This site on a MerR family transcriptional regulator poses a problem of mixed chemistry. Its helices and loops carry many acidic side chains, interspersed with a few basic ones and with hydrophobic patches. An antibody has to accommodate those charges while covering the greasy surface between them.

The target sequence is: MRFYSRTEIIKLLEIDDGFVEALEREDIVAPDAPARETGEFSEQMLERVRVAYNLVHDLEVNLPGVAIIVQMREEMSGLRHRLEGLLNDLRESSTDR

The starting antibody Fv is: VH: QVQLTESGPGLVAPSQSLSITCTVSGFSLTSYKVHWVRQPPGKGLEWLVVIYKDGDDSYNSALKSRLSISKDNSKSQVFLKMNSLQTDDTAMYYCARDNYFDYWGQGTTLTVSS VL: DIELTQSPATLSVTPGDSVSLSCRASQSIAMLVHWYQQKSHESPRLLIKYADELESGIPSRFSGSGSGTDFTLSINSVETEDFGMYFCQQSMRFPHTFGGGTKLEIK

Predicted complex (target, then binder):
């Protein structure tokens, strides 16, 4: 699993770290790397920053709205993953007959 | 007490290079990022470049081909170099700290004139 | 680039008046706006960070508001020391950009 420093996120997304700080103040992103890692943020946190930027910049969503949308997006992704896993289990059971 | 102080050549001929230094005190360059901002006489402010705590940098893309930034953490100095100077590079050059520029230097004047 | 448009360009007032200065962004920048005062022959001085956070040492007659694209710097009961230039700046995306400024001058 790869972890990103704050500077890596800033350069990858061409945003300033002030935006990342604003997201942290709203509890939308947080440093989630294990203490042994040199990076601060997981790929999940990088994706949250990317989505948050697009919501603010392109759709003029306020940061409380961003927090809700990011949370809902991740819950839906998790449910979709579990559903796909269940469908694959059912398919494999059918083929094993 | 936090201070930033710029120093530079003052007067430079066109097509030459600028080298200016920001000397900081009251904080460590490993703890804060530093920006360069310029202001032409009687005009507004233009952001140039930032150097981060870890030494990485981000440039104003309009000027990126002519700018470079570096620092020496042990000497508490940040260095700006600008190549191919033109008369419209005449301005006051400031260094400033953090994202919201809580501290600014007094500025150093650059005049580009033949 | 994110353009910041300040209005009015000049504001002539008498000490004791209350005023509001406008900064409008070409794209949403959330609350990532900072306000500076610059007097003649001086460096800019930070007044307000993150749209509404008053910087330590700045008089409480200064306040900021806004989010998204529309931001306001307010000065309650202008004092003679407040005359000068005021700039807004965005820190959401590179390049950082500044507004063109509002000159606050004595009527």
């Amino acid at each position: 699993m790869r972890f990103y420093s704050r500077t890596e996120i800033i350069k990858l997304l061409e945003i300033d770290d002030g935006f990342v700080e604003a997201l942290e103040r709203e509890d939308i992103v947080a440093p989630d790397a294990p203490a042994r890692e040199t990076g601060e943020f997981s790929e999940q946190m990088l994706e949250r920053v990317r989505v948050a930027y697009n919501l603010v910049h392109d759709l003029e969503v306020n940061l409380p709205g961003v927090a809700i949308i990011v949370q809902m997006r991740e819950e839906m992704s998790g449910l979709r993953h579990r559903l796909e896993g269940l469908l694959n289990d059912l398919r494999e059971s059918s083929t094993d007959r | 007490q936090v201070q930033l102080t710029e120093s530079g050549p003052g007067l430079v001929a066109p097509s030459q290079s600028l080298s200016i230094t920001c000397t900081v005190s009251g904080f460590s360059l490993t703890s804060y990022k530093v920006h360069w901002v310029r202001q032409p006489p009687g005009k507004g402010l233009e952001w140039l470049v930032v150097i981060y705590k870890d030494g990485d940098d981000s440039y104003n893309s309009a000027l990126k081909s002519r700018l470079s930034i570096s620092k020496d953490n042990s000497k508490s100095q940040v260095f700006l170099k600008m190549n191919s100077l033109q008369t419209d590079d005449t301005a006051m050059y400031y260094c400033a700290r953090d994202n919201y520029f809580d501290y600014w230097g007094q500025g150093t004047t650059l005049t580009v004139s033949s | 680039d994110i353009e910041l448009t300040q209005s009015p360009a000049t504001l002539s007032v008498t000490p004791g008046d209350s005023v509001s200065l406008s900064c409008r962004a070409s794209q949403s920048i959330a609350m990532l706006v900072h306000w500076y005062q610059q007097k003649s022959h001086e460096s800019p001085r930070l007044l307000i960070k993150y749209a509404d956070e008053l910087e330590s040492g700045i008089p409480s007659r200064f306040s900021g508001s806004g989010s998204g694209t529309d931001f306001t710097l307010s000065i309650n009961s202008v004092e003679t020391e407040d005359f000068g230039m005021y700039f807004c700046q965005q820190s959401m995306r590179f390049p950082h950009t500044f507004g063109g400024g509002t000159k606050l001058e004595i009527k």

Numbering runs sequentially along each chain, with no antibody scheme applied, and residues without a heavy-chain or light-chain label belong to the target. All structures and changes in binding described here are computed, and none is measured.

At the start, the heavy chain meets the target around Thr7, Lys11 and Asp17, while the light chain covers Phe19, Tyr53 and Val56 and pairs with Glu14 and Arg25. Each mutant is built on and compared with the template, the best design so far.

What does light-chain S91T/R93D do?

Result: Predicted binding is greatly reduced, and the mutant cannot be placed reliably on the target. In the template's CDR-L3, light-chain Arg93 forms a salt bridge with Glu14 and a hydrogen bond with Tyr53. Aspartate would set acid against acid, a plausible cause, though the added methyl at light-chain 91, beside Asp16, may also matter.

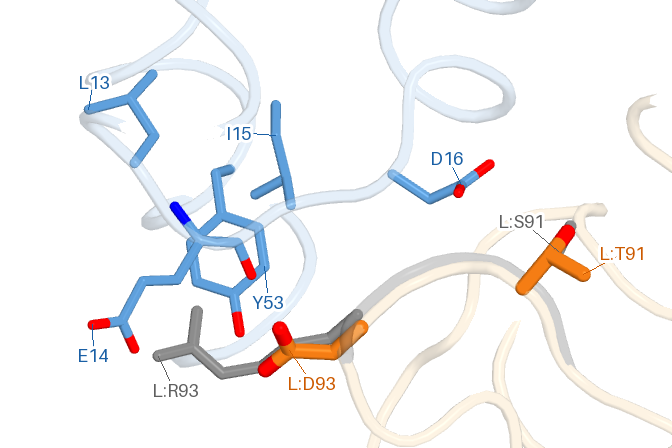
Light-chain S91T/R93D laid onto the template's pose near Glu14, Asp16 and Tyr53, with old side chains gray, new ones orange and target residues blue. These views use one predicted model apiece and draw its polar contacts as dashes; the text goes by what most predictions agree on, which may be fewer bonds.

How does heavy-chain D57E with light-chain Q27Y/Y50L/R93Y fare?

Result: Predicted affinity is far lower, with no trustworthy pose. Tyrosine at light-chain 93 has no charge to offer Glu14, and leucine at light-chain 50 lacks the hydroxyl that bonded to Glu21. The other edits alter residues touching Lys11 and His57, so the blame cannot be divided.

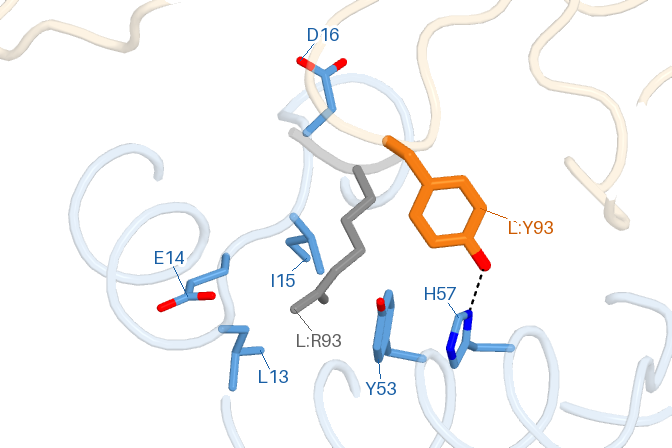
Light-chain R93Y, shown with Glu14, Tyr53 and His57.

What happens with heavy-chain Y52V/D56Y and light-chain S28N/A30M?

Result: Predicted binding is reduced, and the binding mode is uncertain. In CDR-H2, heavy-chain Tyr52 rests on Thr7 and Ile10, and heavy-chain Asp56 pairs with Lys11. Valine offers less surface than the ring, and tyrosine cannot replace the salt bridge. Both light-chain edits add bulk near Val56, which may also contribute.

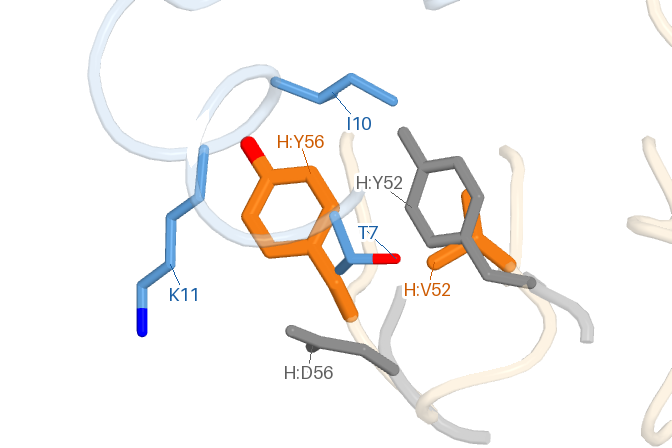
Heavy-chain Y52V/D56Y, shown with Thr7, Ile10 and Lys11.

What is the effect of light-chain M31N/D52T?

Result: The pair is predicted to stabilize the complex, and this mutant becomes the template. Light-chain Met31 packed against Ala22 and Leu63, which asparagine only grazes. However, light-chain Ala30 now settles against Val56 and Leu63, and heavy-chain Asn99 against Gly18, suggesting that CDR-L1 seats better without the methionine. Light-chain 52 makes no lasting contact either way, but losing its negative charge could help against an acidic target.

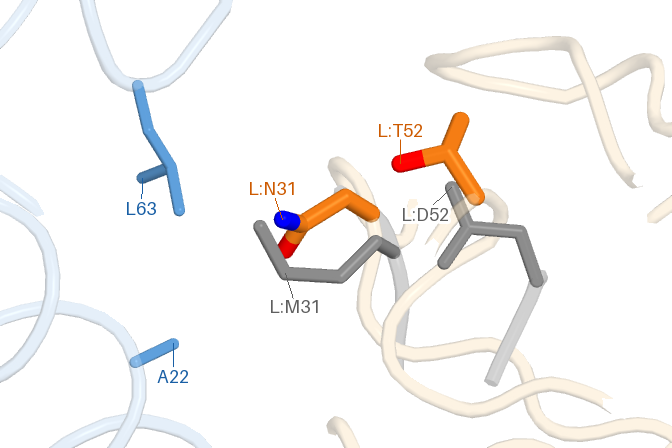
Light-chain M31N/D52T, shown with Ala22 and Leu63.

Where does light-chain S28T/N31L lead?

Result: Predicted affinity is lower. Threonine at light-chain 28 extends serine's packing on Glu60 to Val56 and His57, but leucine at light-chain 31 finds no steady partner, and light-chain Ala30 loses Val56. Extra hydrophobic bulk in this loop may shift a fit that was already close.

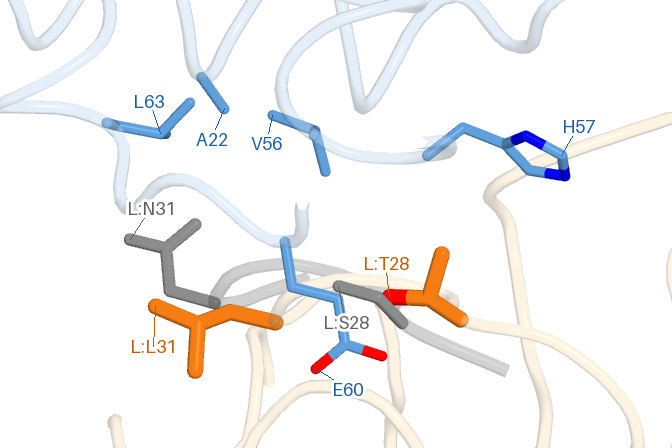
Light-chain S28T/N31L, shown with Ala22, Val56, His57, Glu60 and Leu63.

How does the complex respond to heavy-chain K33E/D57N with light-chain L32F/F94T?

Result: The edits are predicted to destabilize it. In CDR-H1, heavy-chain Lys33 had a salt bridge with Asp17, whereas glutamate sits close to both Asp16 and Asp17 and probably repels them. Threonine at light-chain 94 trades packing on Ile10, Ile15 and Asp16 for hydrogen bonding to the Glu14 backbone. Light-chain Phe32 spreads over Gly18, Phe19 and Ala22, and heavy-chain 57 keeps its backbone bond to Lys11.

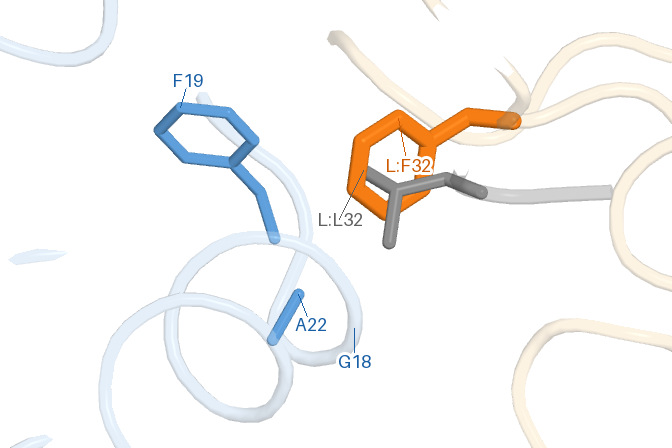
Light-chain L32F, shown with Gly18, Phe19 and Ala22.

What comes of heavy-chain K33R with light-chain E53I?

Result: Predicted binding is sharply reduced, and no dependable pose emerges. Isoleucine cannot maintain the salt bridge from light-chain Glu53, in CDR-L2, to Arg25. Arginine keeps the positive charge at heavy-chain 33, but its larger head may fit poorly beside Asp17. Either edit could be responsible.

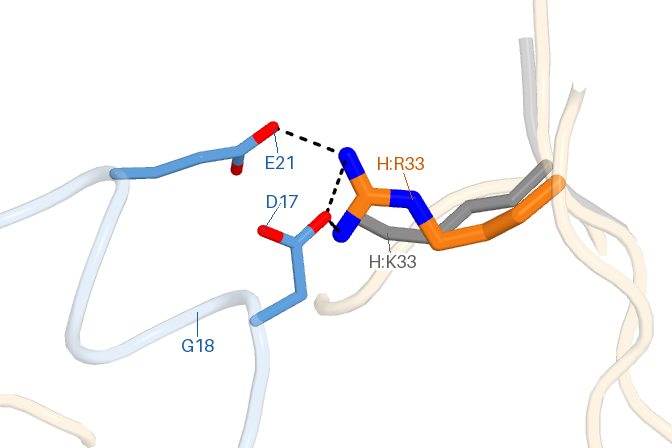
Heavy-chain K33R, shown with Asp17, Gly18 and Glu21.

What does heavy-chain Y52W with light-chain L32A do?

Result: Predicted affinity is much lower, and the antibody's placement is unresolved. Both edits change the size of a packing residue. Tryptophan may crowd the spot where heavy-chain Tyr52 meets Ile10, while alanine probably leaves a gap where light-chain Leu32 covered Phe19.

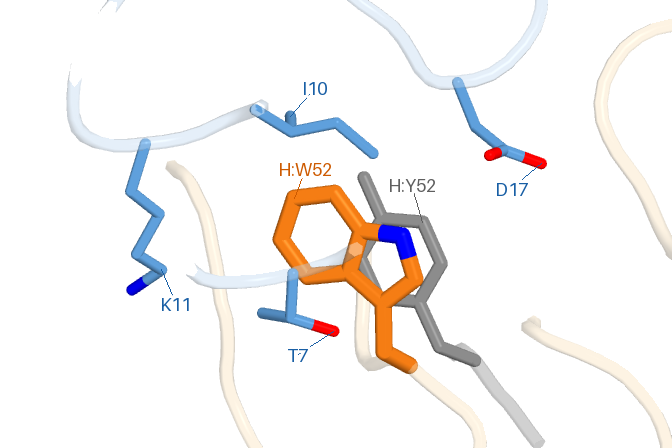
Heavy-chain Y52W, shown with Thr7, Ile10, Lys11 and Asp17.

How does light-chain L32Q/F94L compare?

Result: Predicted binding is reduced. Polar glutamine only brushes Phe19, where light-chain Leu32 packed, and leucine at light-chain 94 keeps Asp16 but lets go of Ile10 and Ile15. Heavy-chain Tyr52 also loses Ile10. Thinner hydrophobic coverage is a likely reason, though neither edit is isolated.

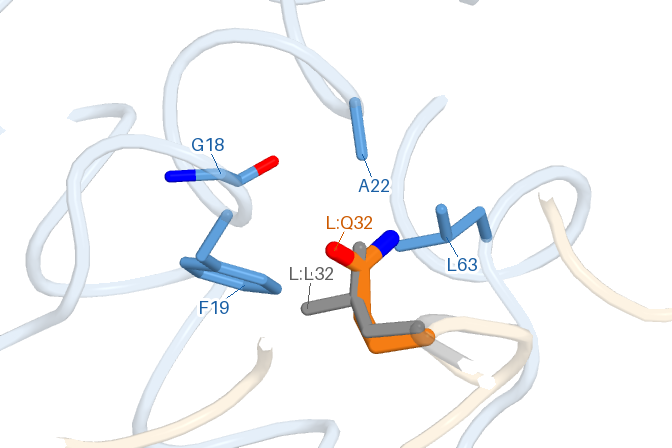
Light-chain L32Q, shown with Gly18, Phe19, Ala22 and Leu63.

What follows from heavy-chain N99R with light-chain Y50E/R93Q/F94L?

Result: This mutant has lower predicted affinity. Arginine at heavy-chain 99, in CDR-H3, gains a salt bridge with Glu21 but also approaches the like-charged Arg25. Light-chain Glu50 pairs with Arg25 at the cost of tyrosine's hydrogen bond to Glu21. Light-chain Gln93 keeps only the bond to Tyr53, light-chain Leu94 gives up phenylalanine's packing, and light-chain Ala30 leaves Val56 and Leu63. The new ion pairs apparently do not repay these losses.

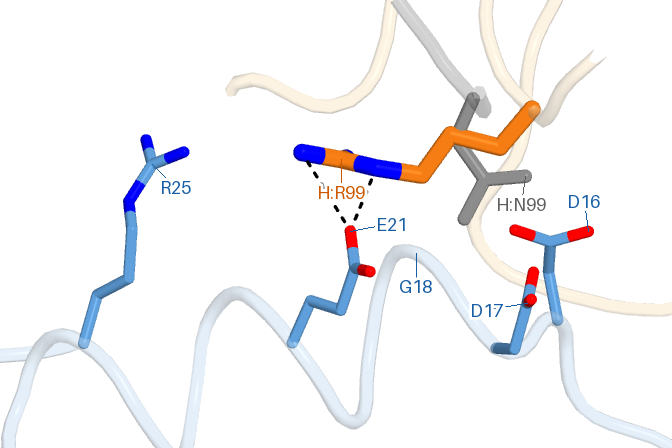
Heavy-chain N99R, shown with Asp17, Gly18, Glu21 and Arg25.

What about heavy-chain D57K with light-chain S28R?

Result: The pair is predicted to destabilize the complex severely, leaving no credible pose. Heavy-chain Asp57 bonds to Lys11 through its backbone, and lysine there would bring a like charge nearby. Arginine at light-chain 28 might seem a match for Glu60, but could be too large for the space serine occupies.

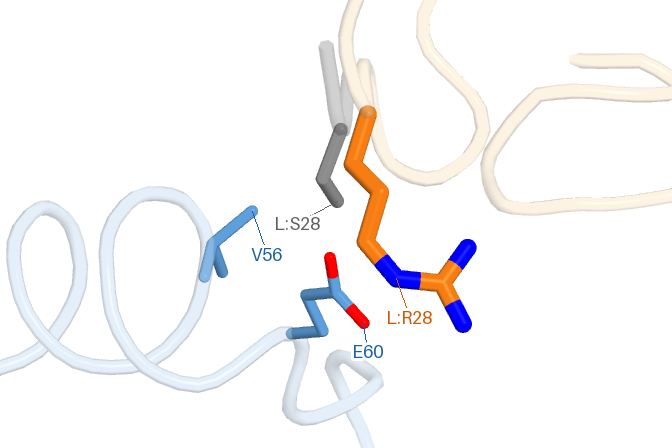
Light-chain S28R, shown with Val56 and Glu60.

How does heavy-chain S58D/N99M with light-chain E53Q/F94L perform?

Result: Predicted binding is reduced. Heavy-chain Asp58 gains a salt bridge with Lys11, and heavy-chain Met99 packs along Asp17, Gly18 and Glu21. Against that, light-chain Gln53 holds Arg25 by a hydrogen bond instead of a salt bridge, and light-chain Leu94 makes only glancing contact. Laying methionine over carboxylates may also be costly, since it offers them no hydrogen-bond donor.

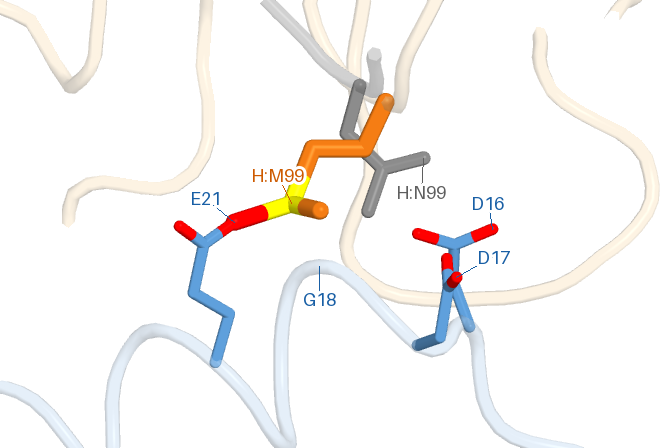
Heavy-chain N99M, shown with Asp16, Asp17, Gly18 and Glu21.

What changes with light-chain Q27L/M92W?

Result: Predicted affinity is lower. Leucine drops the hydrogen bond from light-chain Gln27 to His57. Tryptophan at light-chain 92 still touches Phe19 and Val56 but misses Tyr53, and light-chain Ala30 loses Val56. A flexible methionine may follow this patch better than a rigid ring.

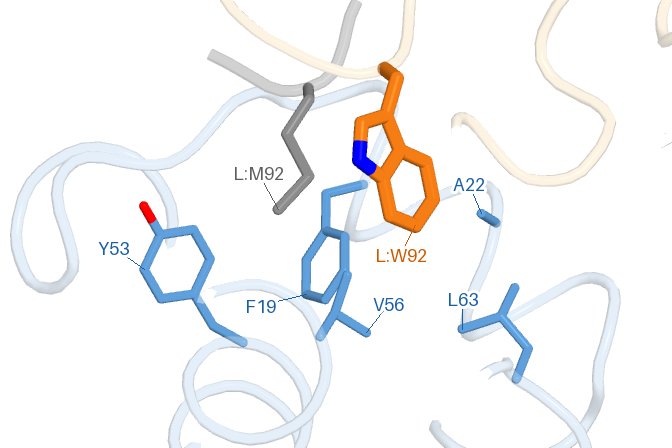
Light-chain M92W, shown with Phe19, Tyr53 and Val56.

What is the effect of heavy-chain K33Q/N99S with light-chain N31E/F94L?

Result: Predicted binding is improved, and these edits all enter the template. Heavy-chain Gln33 replaces the salt bridge to Asp17 with a hydrogen bond, and heavy-chain Ser99 bonds to Asp16 and the Gly18 backbone. Light-chain Glu31 packs on Leu63, and light-chain Leu32 extends to Gly18 and Ala22. Compact, neutral donors may suit the acidic stretch. Light-chain F94L again sheds packing and also appeared in mutants with lower predicted affinity, so it may simply be tolerated.

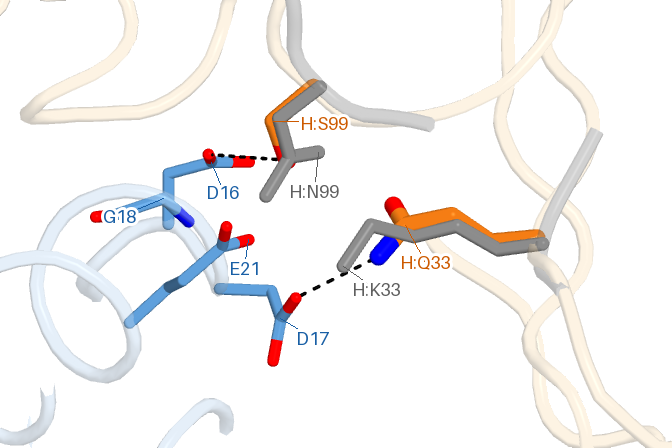
Heavy-chain K33Q/N99S, shown with Asp16, Asp17, Gly18 and Glu21.

What happens with heavy-chain D54T/S58D and light-chain Y50F/E53L?

Result: Predicted affinity is far lower, and no reliable arrangement is found. The light-chain edits strip CDR-L2 of both the hydroxyl that bonds to Glu21 and the carboxylate that pairs with Arg25, probably leaving those charges facing a greasy surface. The heavy-chain edits could add to this by disturbing the bond from heavy-chain Asp54 to Thr7 and the region near Lys11.

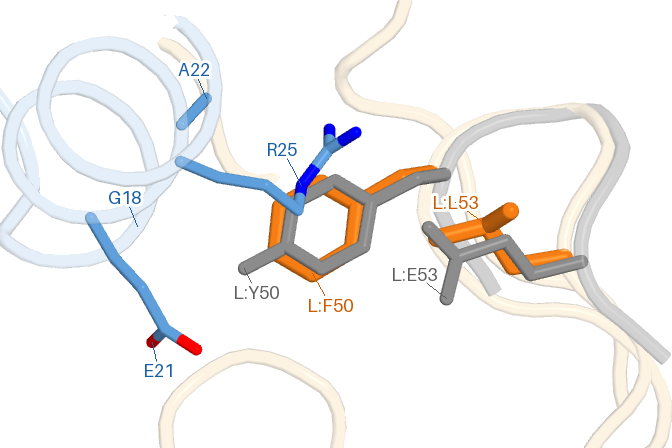
Light-chain Y50F/E53L, shown with Glu21, Ala22 and Arg25.

How does heavy-chain S99N with light-chain H96T fare?

Result: Predicted affinity is higher, making this mutant the template. The restored heavy-chain Asn99 gives up serine's hydrogen bonds, instead packing on Gly18 and bonding to Glu21, which light-chain Tyr50 now also packs against. Light-chain Thr96 retains little of histidine's contact with Asp16. The smaller residue may let the loops settle toward Glu21, but the contacts do not clearly explain the gain.

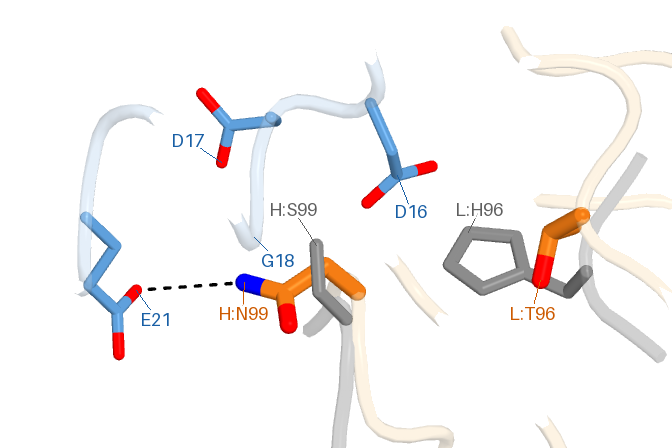
Heavy-chain S99N and light-chain H96T, shown with Asp16, Gly18 and Glu21.

Where does heavy-chain D57Y/S58T with light-chain L32F/R93S lead?

Result: The combination is predicted to destabilize the complex. Serine at light-chain 93 still bonds to Tyr53 but forfeits the salt bridge with Glu14, and heavy-chain Gln33 loses Asp17. The other edited positions keep their previous contacts, so those polar losses are the likeliest explanation.

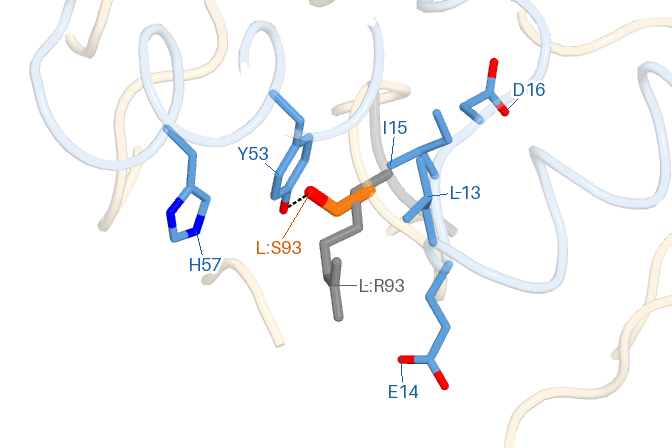
Light-chain R93S, shown with Glu14, Tyr53 and His57.

What does heavy-chain Y100S with light-chain A30G do?

Result: Predicted binding is essentially unchanged, and the template stays. Heavy-chain Tyr100 only skimmed Glu21, so serine has little to lose. Glycine removes light-chain Ala30's packing on Val56 and Leu63, while heavy-chain Asn99 takes over the bond to Asp17 from heavy-chain Gln33. Either that packing matters little or the changes offset each other.

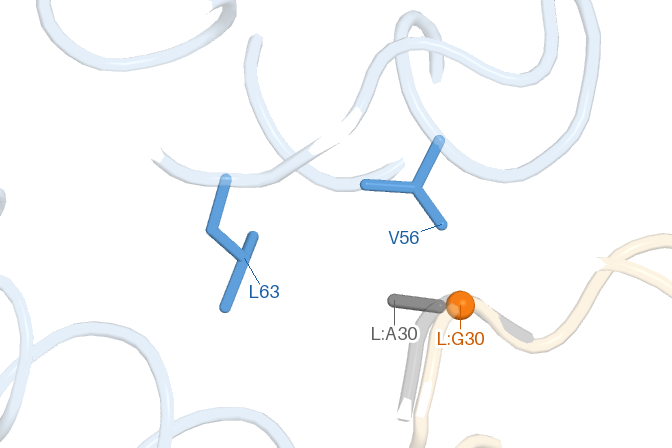
Light-chain A30G, shown with Val56 and Leu63.

The best design overall carries heavy-chain K33Q and light-chain M31E/D52T/F94L/H96T. Its predicted binding is greatly improved over the start, and its interface is modelled with confidence.

Its sequence is: VH: QVQLTESGPGLVAPSQSLSITCTVSGFSLTSYQVHWVRQPPGKGLEWLVVIYKDGDDSYNSALKSRLSISKDNSKSQVFLKMNSLQTDDTAMYYCARDNYFDYWGQGTTLTVSS VL: DIELTQSPATLSVTPGDSVSLSCRASQSIAELVHWYQQKSHESPRLLIKYATELESGIPSRFSGSGSGTDFTLSINSVETEDFGMYFCQQSMRLPTTFGGGTKLEIK

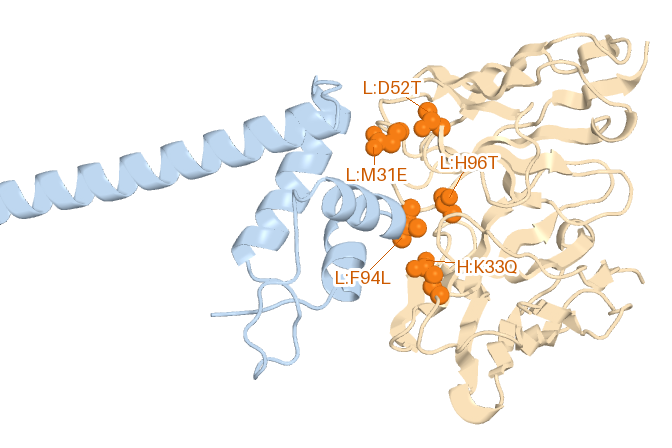
The final complex, with the target pale blue, the antibody pale orange and side chains that differ from the start as orange spheres.

So what does this target want? Every mutant combined edits, so preferences at single positions remain inferences. The predictions favor a hydrophobic center of moderate size, with light-chain Leu32 on Phe19 and Ala22, and light-chain Met92 across Phe19, Tyr53 and Val56. Heavy-chain Tyr52 covers Thr7 and Ile10, and leucine is enough at light-chain 94.

Around that center, they favor matched polar partners: light-chain Arg93 for Glu14, light-chain Glu53 for Arg25, light-chain Tyr50 for Glu21 and heavy-chain Asp56 for Lys11. Neutral donors at heavy-chain 33 and 99 suit the acidic stretch from Asp16 to Glu21. In CDR-L1, the favored pattern is a small residue at light-chain 28 and a polar one at light-chain 31.

The predictions argue against an acid at heavy-chain 33 or light-chain 93, greasy replacements for the polar groups of CDR-L2, and larger side chains at heavy-chain 52 and 99 or light-chain 32 and 92. They also give little reason to add a salt bridge when existing packing and hydrogen bonds are lost along the way.